# An antibody Fv against an Asgard hydrogenase maturation protease

The target was a hydrogenase maturation protease from the Asgard group, or possibly one domain of it: MKIAIIGLGNPIVGDDAVGIRVLDYIKENKILPYFVDIMVDVSLSGIGLVELFRGYDKVIIIDSMQSNQFEPGTVLRLNPDQFVSALHVSDYHNMDFFTAYEFGKEIYDDLPSNEQIVILGIEINYITVFSEQLSPEIKSKFNEIVNDVYQFIENEINQEKEIIRNVL

The starting Fv, numbered sequentially along each chain, was: VH: QVQLVQSGAEVKKPGASVKVSCKASGYTFIYHSIHWVRQAPGQGLEWMGWIKPKIGETNYTQMFQGRVTMTRDTSISTAYMEVSRLRSDDTAVYYCARIPLGTPLGRYDDVWGKGTTVTVSS VL: QSALTQPPSASGSPGQSVTISCTGTSSDVGLSDDVSWYQQHPGKAPKLMIYEVSNRPSGVPDRFSGSKSGNTASLTVSGLQAEDEADYYCSSVGRNLILVFGGGTKLTVL

Structure prediction before any mutation:
């Protein structure tokens, strides 16, 4: 069993970096099983991002989102269809994640199934401010966000173990 | 404590419009979408659309494009749904609902209004 | 003509189990991994019983369970009780948060 955890974000665009900051903290301060690979500060998008999924049984993406439906700092578990605005590329430049993943399935034979790709979206108030720092609002909630993300990661790992047990 | 309170029953003639209100209390109104769902007598549930109260963004089912308008007033935590050019087959109970997208940890509660009966008859 | 197909009725005796199916008809409007089940008694608003295929909200008894295999989701009501007599709707969430409801199943407790 191999699980990839990928943090996405732009490190110089304030709260857009929250996924990267959270995953960095988890990498340095939390215990994860040996079969979990952590990829922080990934700047790839589209098919380049999907190529990183190759050979994994499950992929967990940690990213910011602006759904305008949740209090900033809320952490949600989403499937790929639900995370239409999660990628850190403007709407006019690239295939959305779902399109890139479906295309990748035509090219690669070792991608995880759609059900094994999970996005942990962190709601932010979008602020077009160039900064290496998180906003005061997100900073004040950072520990809660880390704990929520870490609990989701543990739940996904346990769910994957349950699937293996029930197939046997 | 969390609740959605809808306006009262309406009787309309064909060709008129109806506007139903949905007042939210017990939570932060702008951070949760409001869905509108209708149910004709003896029929199933039919999704009409949603509104995101923070920015006023809407998405309507194709059947209602051009006839439905969803709005909100954030100062009084109230969503509105208006159907124009009413027909007799628009006779239904109209519900507003707060239906979460995705799964926050430990919480997935929808909240439904009690419904507003709209009768369209000549 | 819902994109989600449910049997129009189901029945069981008290104490038995009943399973209600929900099948999508295409990938564009078919069954997603965000499947919910609603219970509706006459004259009342729908009540959420299952979300995301198999999870129960707080206060929903564990005799209500959900599952999904391929393009078919199932609601199982075990230990059937008289108050379980109601209409049951599946729903699915598509892209851009579009909800689709099944046609509904009237569950009768004999």
């Amino acid at each position: 069993m191999k699980i990839a955890i990928i943090g996405l974000g732009n490190p110089i665009v304030g709260d857009d970096a929250v996924g990267i900051r959270v995953l960095d903290y988890i990498k340095e301060n939390k215990i994860l099983p040996y079969f979990v690979d952590i990829m922080v500060d990934v700047s790839l998008s589209g098919i380049g991002l999907v190529e990183l999924f190759r050979g994994y049984d499950k992929v967990i993406i940690i990213d910011s989102m602006q759904s305008n439906q949740f209090e900033p700092g809320t952490v949600l578990r989403l499937n790929p269809d639900q995370f239409v605005s999660a990628l850190h590329v403007s709407d006019y430049h690239n295939m959305d994640f779902f399109t890139a993943y479906e295309f990748g399935k035509e090219i690669y034979d070792d991608l995880p199934s759609n059900e094994q790709i999970v996005i942990l979206g962190i709601e932010i108030n979008y602020i077009t401010v160039f900064s290496e720092q998180l906003s005061p609002e997100i900073k004040s909630k950072f520990n809660e966000i880390v704990n929520d993300v870490y609990q989701f990661i543990e739940n996904e790992i346990n769910q994957e173990k349950e699937i293996i047990r029930n197939v046997l | 404590q969390v609740q959605l309170v809808q306006s009262g029953a309406e009787v309309k003639k064909p060709g008129a419009s109806v506007k139903v209100s949905c007042k939210a209390s017990g939570y932060t109104f702008i951070y949760h979408s409001i869905h509108w769902v209708r149910q004709a007598p003896g029929q199933g549930l039919e999704w009409m659309g949603w509104i995101k109260p923070k920015i006023g963004e809407t998405n309507y089912t194709q059947m209602f494009q051009g006839r439905v308008t969803m709005t909100r007033d954030t100062s009084i935590s109230t969503a509105y749904m208006e159907v124009s050019r009413l027909r007799s087959d628009d006779t239904a109970v109209y519900y507003c609902a707060r239906i979460p997208l995705g799964t926050p940890l430990g919480r997935y509660d929808d909240v439904w209004g009690k419904g507003t009966t709209v009768t369209v008859s000549s | 003509q819902s994109a989600l197909t449910q049997p129009p009725s189901a029945s069981g005796s008290p104490g038995q189990s009943v399973t209600i199916s929900c099948t999508g008809t295409s990938s564009d409007v078919g069954l997603s991994d965000d499947v919910s089940w609603y219970q509706q008694h006459p004259g009342k608003a729908p009540k959420l019983m299952i979300y995301e295929v198999s999870n129960r909200p707080s206060g929903v008894p564990d005799r209500f369970s959900g599952s999904k295999s391929g393009n078919t989701a199932s609601l199982t009501v075990s230990g059937l009780q008289a108050e379980d007599e109601a209409d049951y709707y599946c729903s699915s969430v598509g892209r851009n948060l579009i909800l689709v409801f099944g046609g509904g199943t009237k569950l009768t407790v004999l």

All structures and effects described here come from a prediction model and may not reflect real binding.

## The loops around target Q69 and F70

Trial 1 combined heavy-chain Y31H, K52Q and K54L, after which the binder showed a large loss in predicted affinity relative to the starting design. In CDR-H1, Y31 had lain against target F70, E71 and P72. In CDR-H2, K52 had hydrogen-bonded to the backbone of target S67, and K54 to target N125. The variant could not be placed reliably, so its new contacts were unknown and no single edit could be blamed.

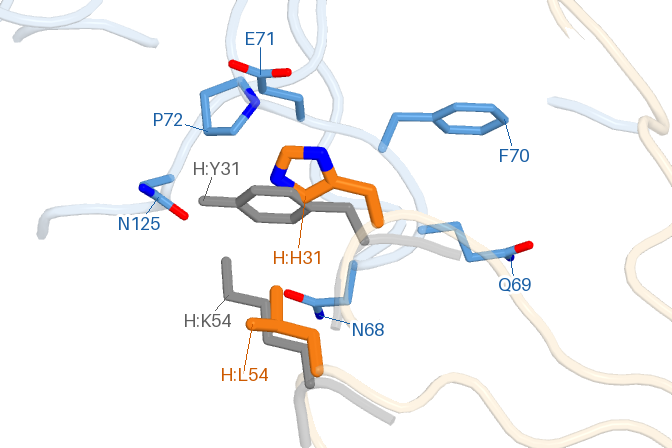
Heavy-chain Y31H and K54L are overlaid on the earlier pose near target N68 to P72 and N125, with old side chains gray, new ones orange and target residues blue. Each close-up shows one of several predicted models, with close polar atoms joined by dashes; only those that persist from model to model count as bonds in the text.

Trial 2 introduced heavy-chain S33K and T103S with light-chain D33N, and binding was expected to fall sharply. Heavy-chain S33 had hydrogen-bonded to target Q69, and T103 had only grazed the target. Light-chain D33N removed a negative charge near target E115, which would normally help. Perhaps lysine was too long for the serine's place, but no dependable pose emerged to show it.

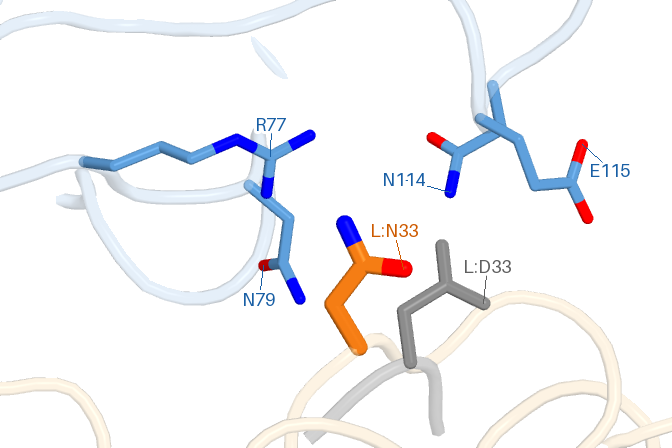
Light-chain D33N is overlaid on the earlier pose near target R77, N79 and E115.

In trial 3, the variant with heavy-chain Y31S and I55L and light-chain R95K lost much of its predicted affinity. The original residues had rested on target F70 to P72, N68 and F98, respectively. Removing the tyrosine ring was the most drastic change, although without a settled pose its role remained a guess.

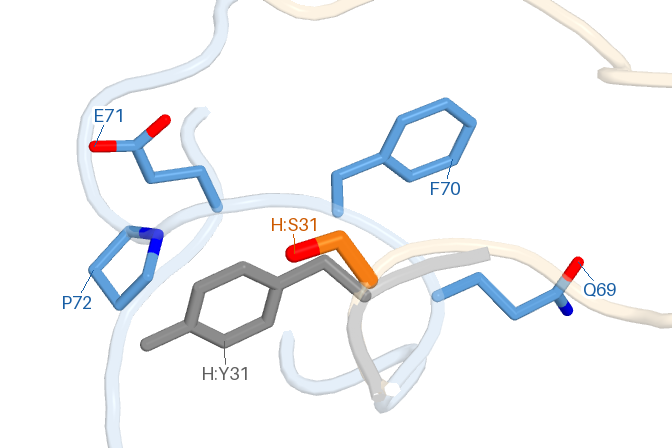
Heavy-chain Y31S is overlaid on the earlier pose beside target F70, E71 and P72.

## CDR-H3 and its neighbors

Carrying heavy-chain G102Y and P104I with light-chain R95T, the trial 4 binder was predicted to bind far worse than the starting design. In CDR-H3, G102 had skimmed target L76 to L78, and P104 had sat against target L76. Replacing both glycine and proline may have reshaped the loop, but the resulting pose was too uncertain to tell.

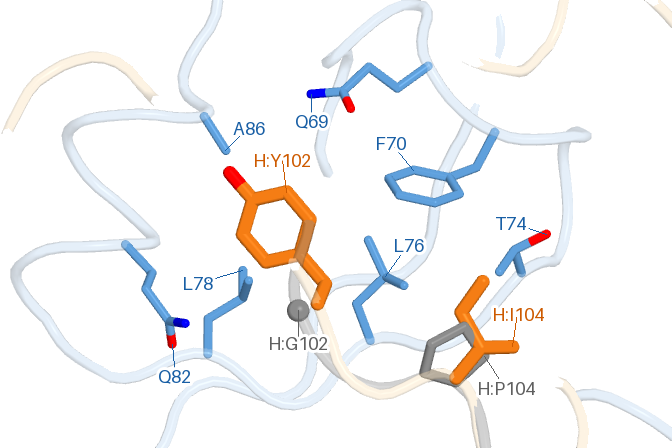
Heavy-chain G102Y and P104I are shown near target F70, L76 and L78.

Trial 5 made heavy-chain G102L alone, after which the binder showed a gain in predicted affinity and became the best design so far. Where glycine had offered no side chain, leucine nestled against target F70, L76 and L78, probably burying hydrophobic surface that had gone unused. The pose shifted too: heavy-chain P100 met target F70, and P104 moved from target L76 to F70.

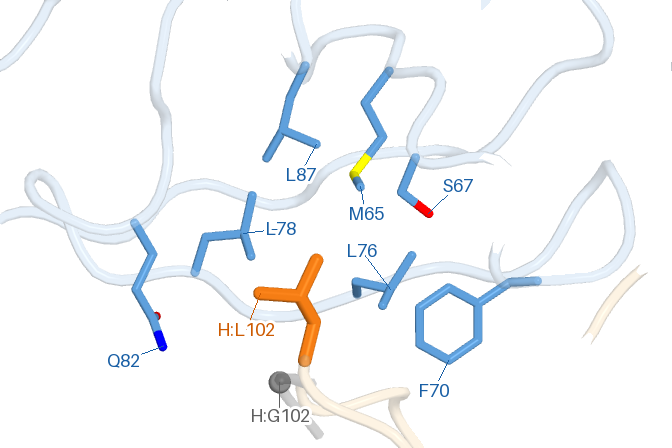
Heavy-chain G102L is shown among target F70, L76, L78 and Q82.

With heavy-chain S33G in trial 6, binding was expected to drop far below that of the best design so far. Glycine lacks the hydroxyl that had hydrogen-bonded to target Q69, and the variant found no reliable placement. Because this edit stood alone, it suggested that the serine mattered, through that bond or by steadying its loop.

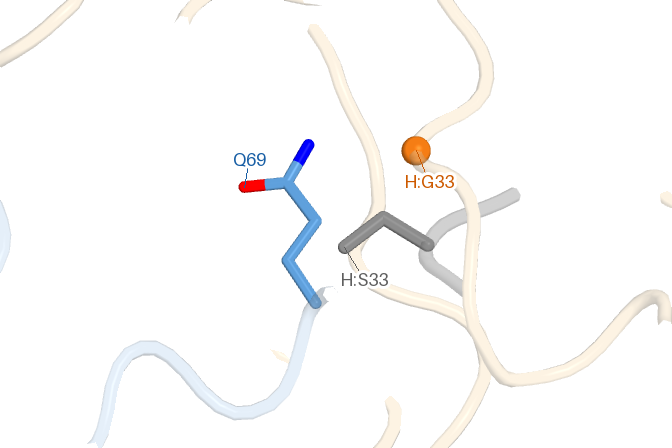
Heavy-chain S33G is shown beside target Q69.

In trial 7, the variant with heavy-chain P100D and T103V and light-chain D34S gained predicted affinity, and all three edits were carried forward. D100 lay against target F70 as the proline had. V103 still only brushed target L76 and R77, as S34 did target Q82. Elsewhere, heavy-chain L102 reached target Q82, while hydrogen bonds from heavy-chain Y31 and K54 to target F70 and N68 disappeared. These contacts did not explain the gain.

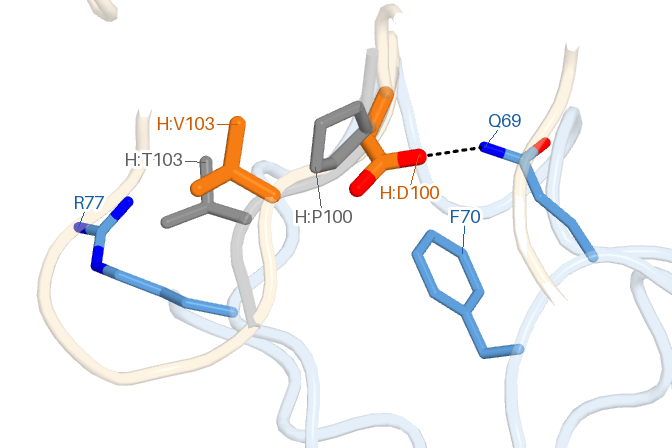
Heavy-chain P100D and T103V are shown near target Q69, F70 and R77.

Carrying heavy-chain D110N, the trial 8 binder was predicted to bind about as well as the best design so far, and the edit was set aside. Neither residue held a steady contact with the target, which may be why removing the charge mattered little.

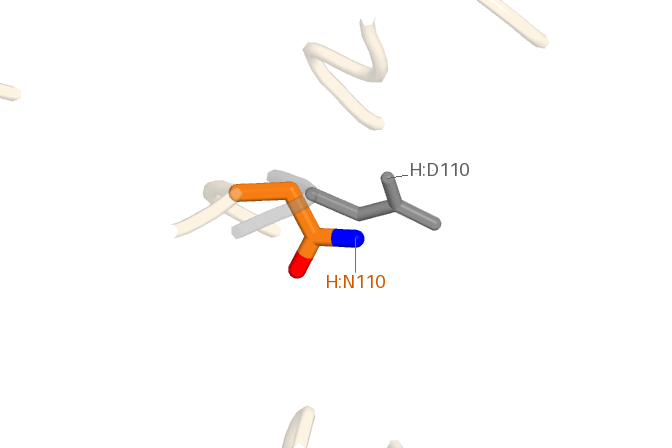
Heavy-chain D110N is shown with no target residue close enough to draw.

Trial 9 combined heavy-chain K54L, V103I and L105F, after which the binder showed a loss in predicted affinity. L54 stayed against target N68 but could not hydrogen-bond to N125, and I103 remained marginal. L105 had formed a backbone hydrogen bond with target V75 and leaned on V75, R77 and F152, whereas F105 touched only Q151 and F152. The larger ring may have eased the loop off the target strand, though the lost lysine bond could also have contributed.

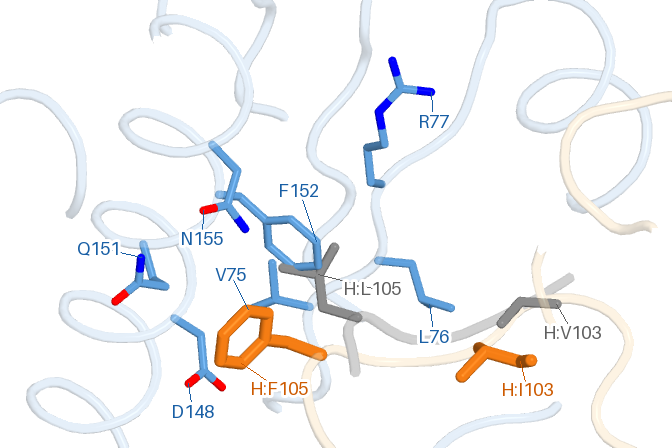
Heavy-chain L105F and V103I are shown near target V75, R77, Q151 and F152.

Trial 10 brought in heavy-chain K54P and L102G with light-chain S32T, and binding was expected to decrease steeply. The edits removed the lysine that bonded to target N125 and the leucine that covered target F70, L78 and Q82, while S32 had made no lasting contact. No trustworthy pose remained. The starting design had docked with G102, so proline's constraint on the CDR-H2 backbone may have added to the damage.

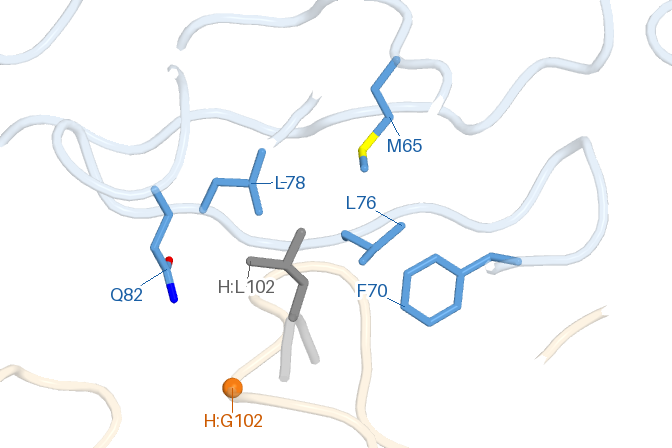
Heavy-chain L102G is overlaid on the earlier pose near target F70, L76, L78 and Q82.

## Heavy-chain position 52 and the light-chain loops

In trial 11, the heavy-chain K52E variant lost a great deal of predicted affinity. Glutamate gave up the lysine's hydrogen bond to the backbone of target S67 and lay against N68 and Q69 instead. A negative charge was plausibly unwelcome beside these backbone carbonyls on an acidic target. A new salt bridge between light-chain D33 and target R77 did not compensate.

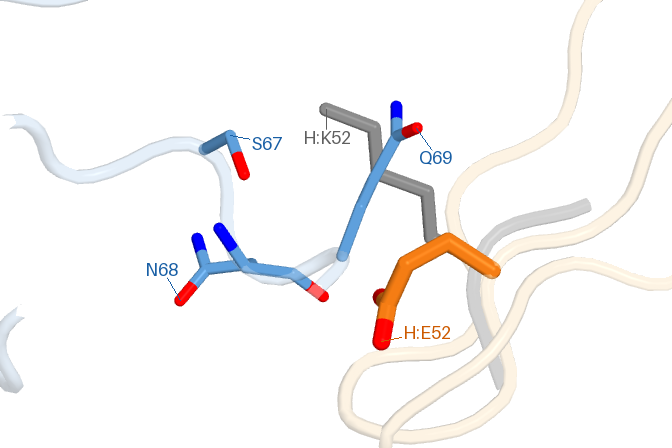
Heavy-chain K52E is shown beside target S67, N68 and Q69.

Carrying light-chain L31I, the trial 12 binder was predicted to bind much like the best design so far, which was retained. In CDR-L1, leucine had grazed target D81, and isoleucine grazed N79 and D81. Such a peripheral swap between similar side chains probably changed little.

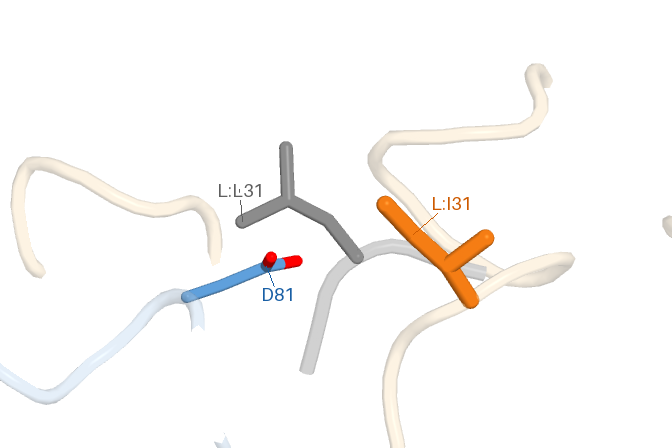
Light-chain L31I is shown near target D81, with the old binder overlaid on the new pose.

Trial 13 combined light-chain G30E, L31I and S32G, after which predicted affinity stayed about level, and the edits were not kept. Position 31 lost its faint contact with target D81, leaving all three positions without a steady partner. This stretch appeared to contribute little to the interface.

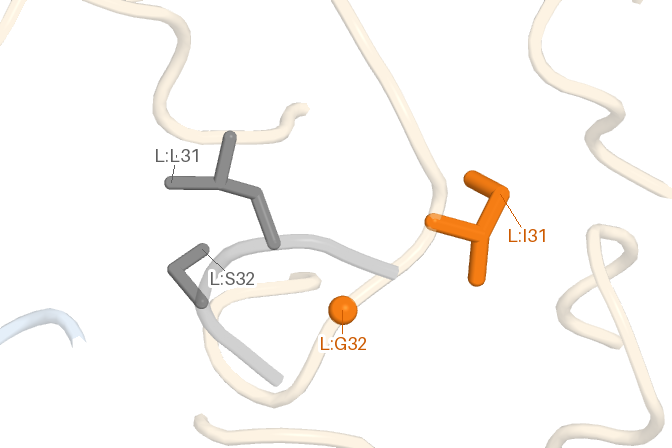
Light-chain S32G and L31I are shown with the old binder overlaid on the new pose and no target residue close enough to draw.

Trial 14 joined heavy-chain K52I and D110N with light-chain L31V, and binding was expected to increase, so all three were kept. I52 traded the hydrogen bond to target S67 for packing against N68 and Q69. Heavy-chain Y31 also reached target Q69, and heavy-chain H32 met target F70 as L102 left it. N110 and V31 made no steady contact, so K52I was the likeliest contributor, although it was not tested alone. Glutamate had touched the same residues and lost the same bond, suggesting that its charge had been the problem.

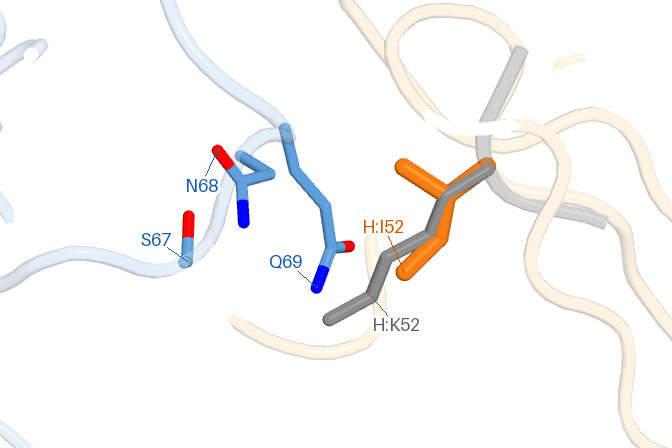
Heavy-chain K52I is shown beside target S67, N68 and Q69.

In trial 15, the variant with heavy-chain Y31Q and I52L and light-chain L97G suffered a large loss of predicted affinity. Y31 had spanned target Q69 to P72, but glutamine reached only E71. L52 kept target Q69 and lost N68, and G97 gave up the leucine's contact with target S85. Packing thinned at all three sites, and any of them could have driven the loss.

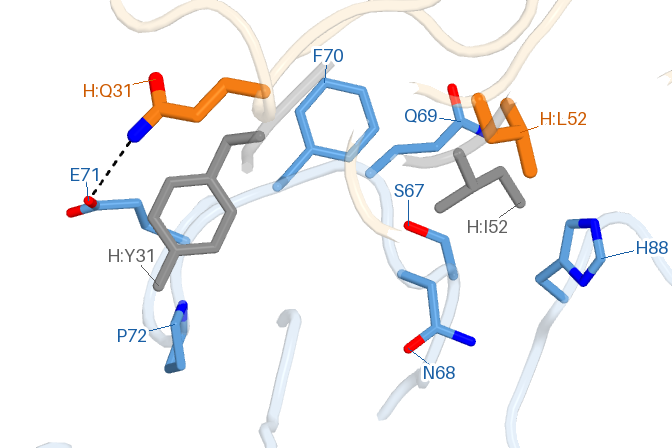
Heavy-chain Y31Q and I52L are shown along target N68 to P72.

## What the target wants from a binder

The best design overall came from trial 14. It carried heavy-chain K52I, P100D, G102L, T103V and D110N with light-chain L31V and D34S. It was predicted to bind far better than the starting design, with a confidently modelled interface.

Its sequence was: VH: QVQLVQSGAEVKKPGASVKVSCKASGYTFIYHSIHWVRQAPGQGLEWMGWIIPKIGETNYTQMFQGRVTMTRDTSISTAYMEVSRLRSDDTAVYYCARIDLLVPLGRYDNVWGKGTTVTVSS VL: QSALTQPPSASGSPGQSVTISCTGTSSDVGVSDSVSWYQQHPGKAPKLMIYEVSNRPSGVPDRFSGSKSGNTASLTVSGLQAEDEADYYCSSVGRNLILVFGGGTKLTVL

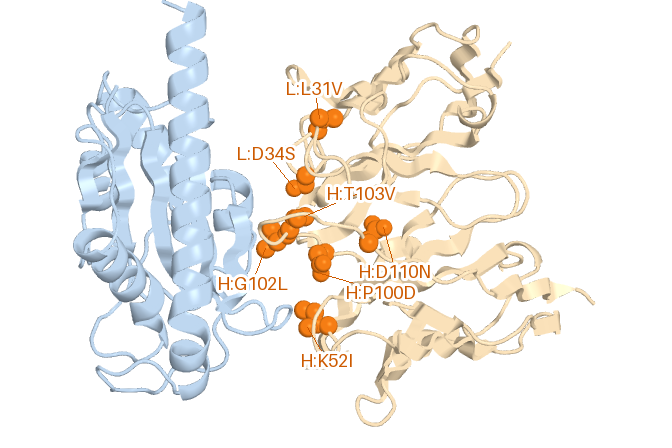
The final complex is shown with the target pale blue, the binder pale orange and side chains that differ from the start as orange spheres.

Along the target loop from N68 to P72, the predictions favored a broad aromatic ring at heavy-chain 31, a small hydrogen-bonding serine at heavy-chain 33 and an uncharged, branched isoleucine at heavy-chain 52. They also favored keeping heavy-chain K54, which reached target N125. The evidence for positions 31, 52 and 54 came mostly from combined edits.

On the neighboring target strand, the predictions favored leucines in CDR-H3. Heavy-chain L102, the only gain traced to a single edit, ended against target L78, Q82 and A86. Heavy-chain L105 bonded through its backbone to target V75 and packed between that strand and F152. The light chain added contacts from D33 to target N79 and from L97 to target S85, while light-chain 30 to 32 and heavy-chain 110 tolerated the changes that could be judged.

The predictions most clearly disfavored glycine at heavy-chain 33 and a negative charge at heavy-chain 52. Less certainly, they argued against replacing heavy-chain Y31 or K54, or putting aromatic rings at heavy-chain 102 and 105.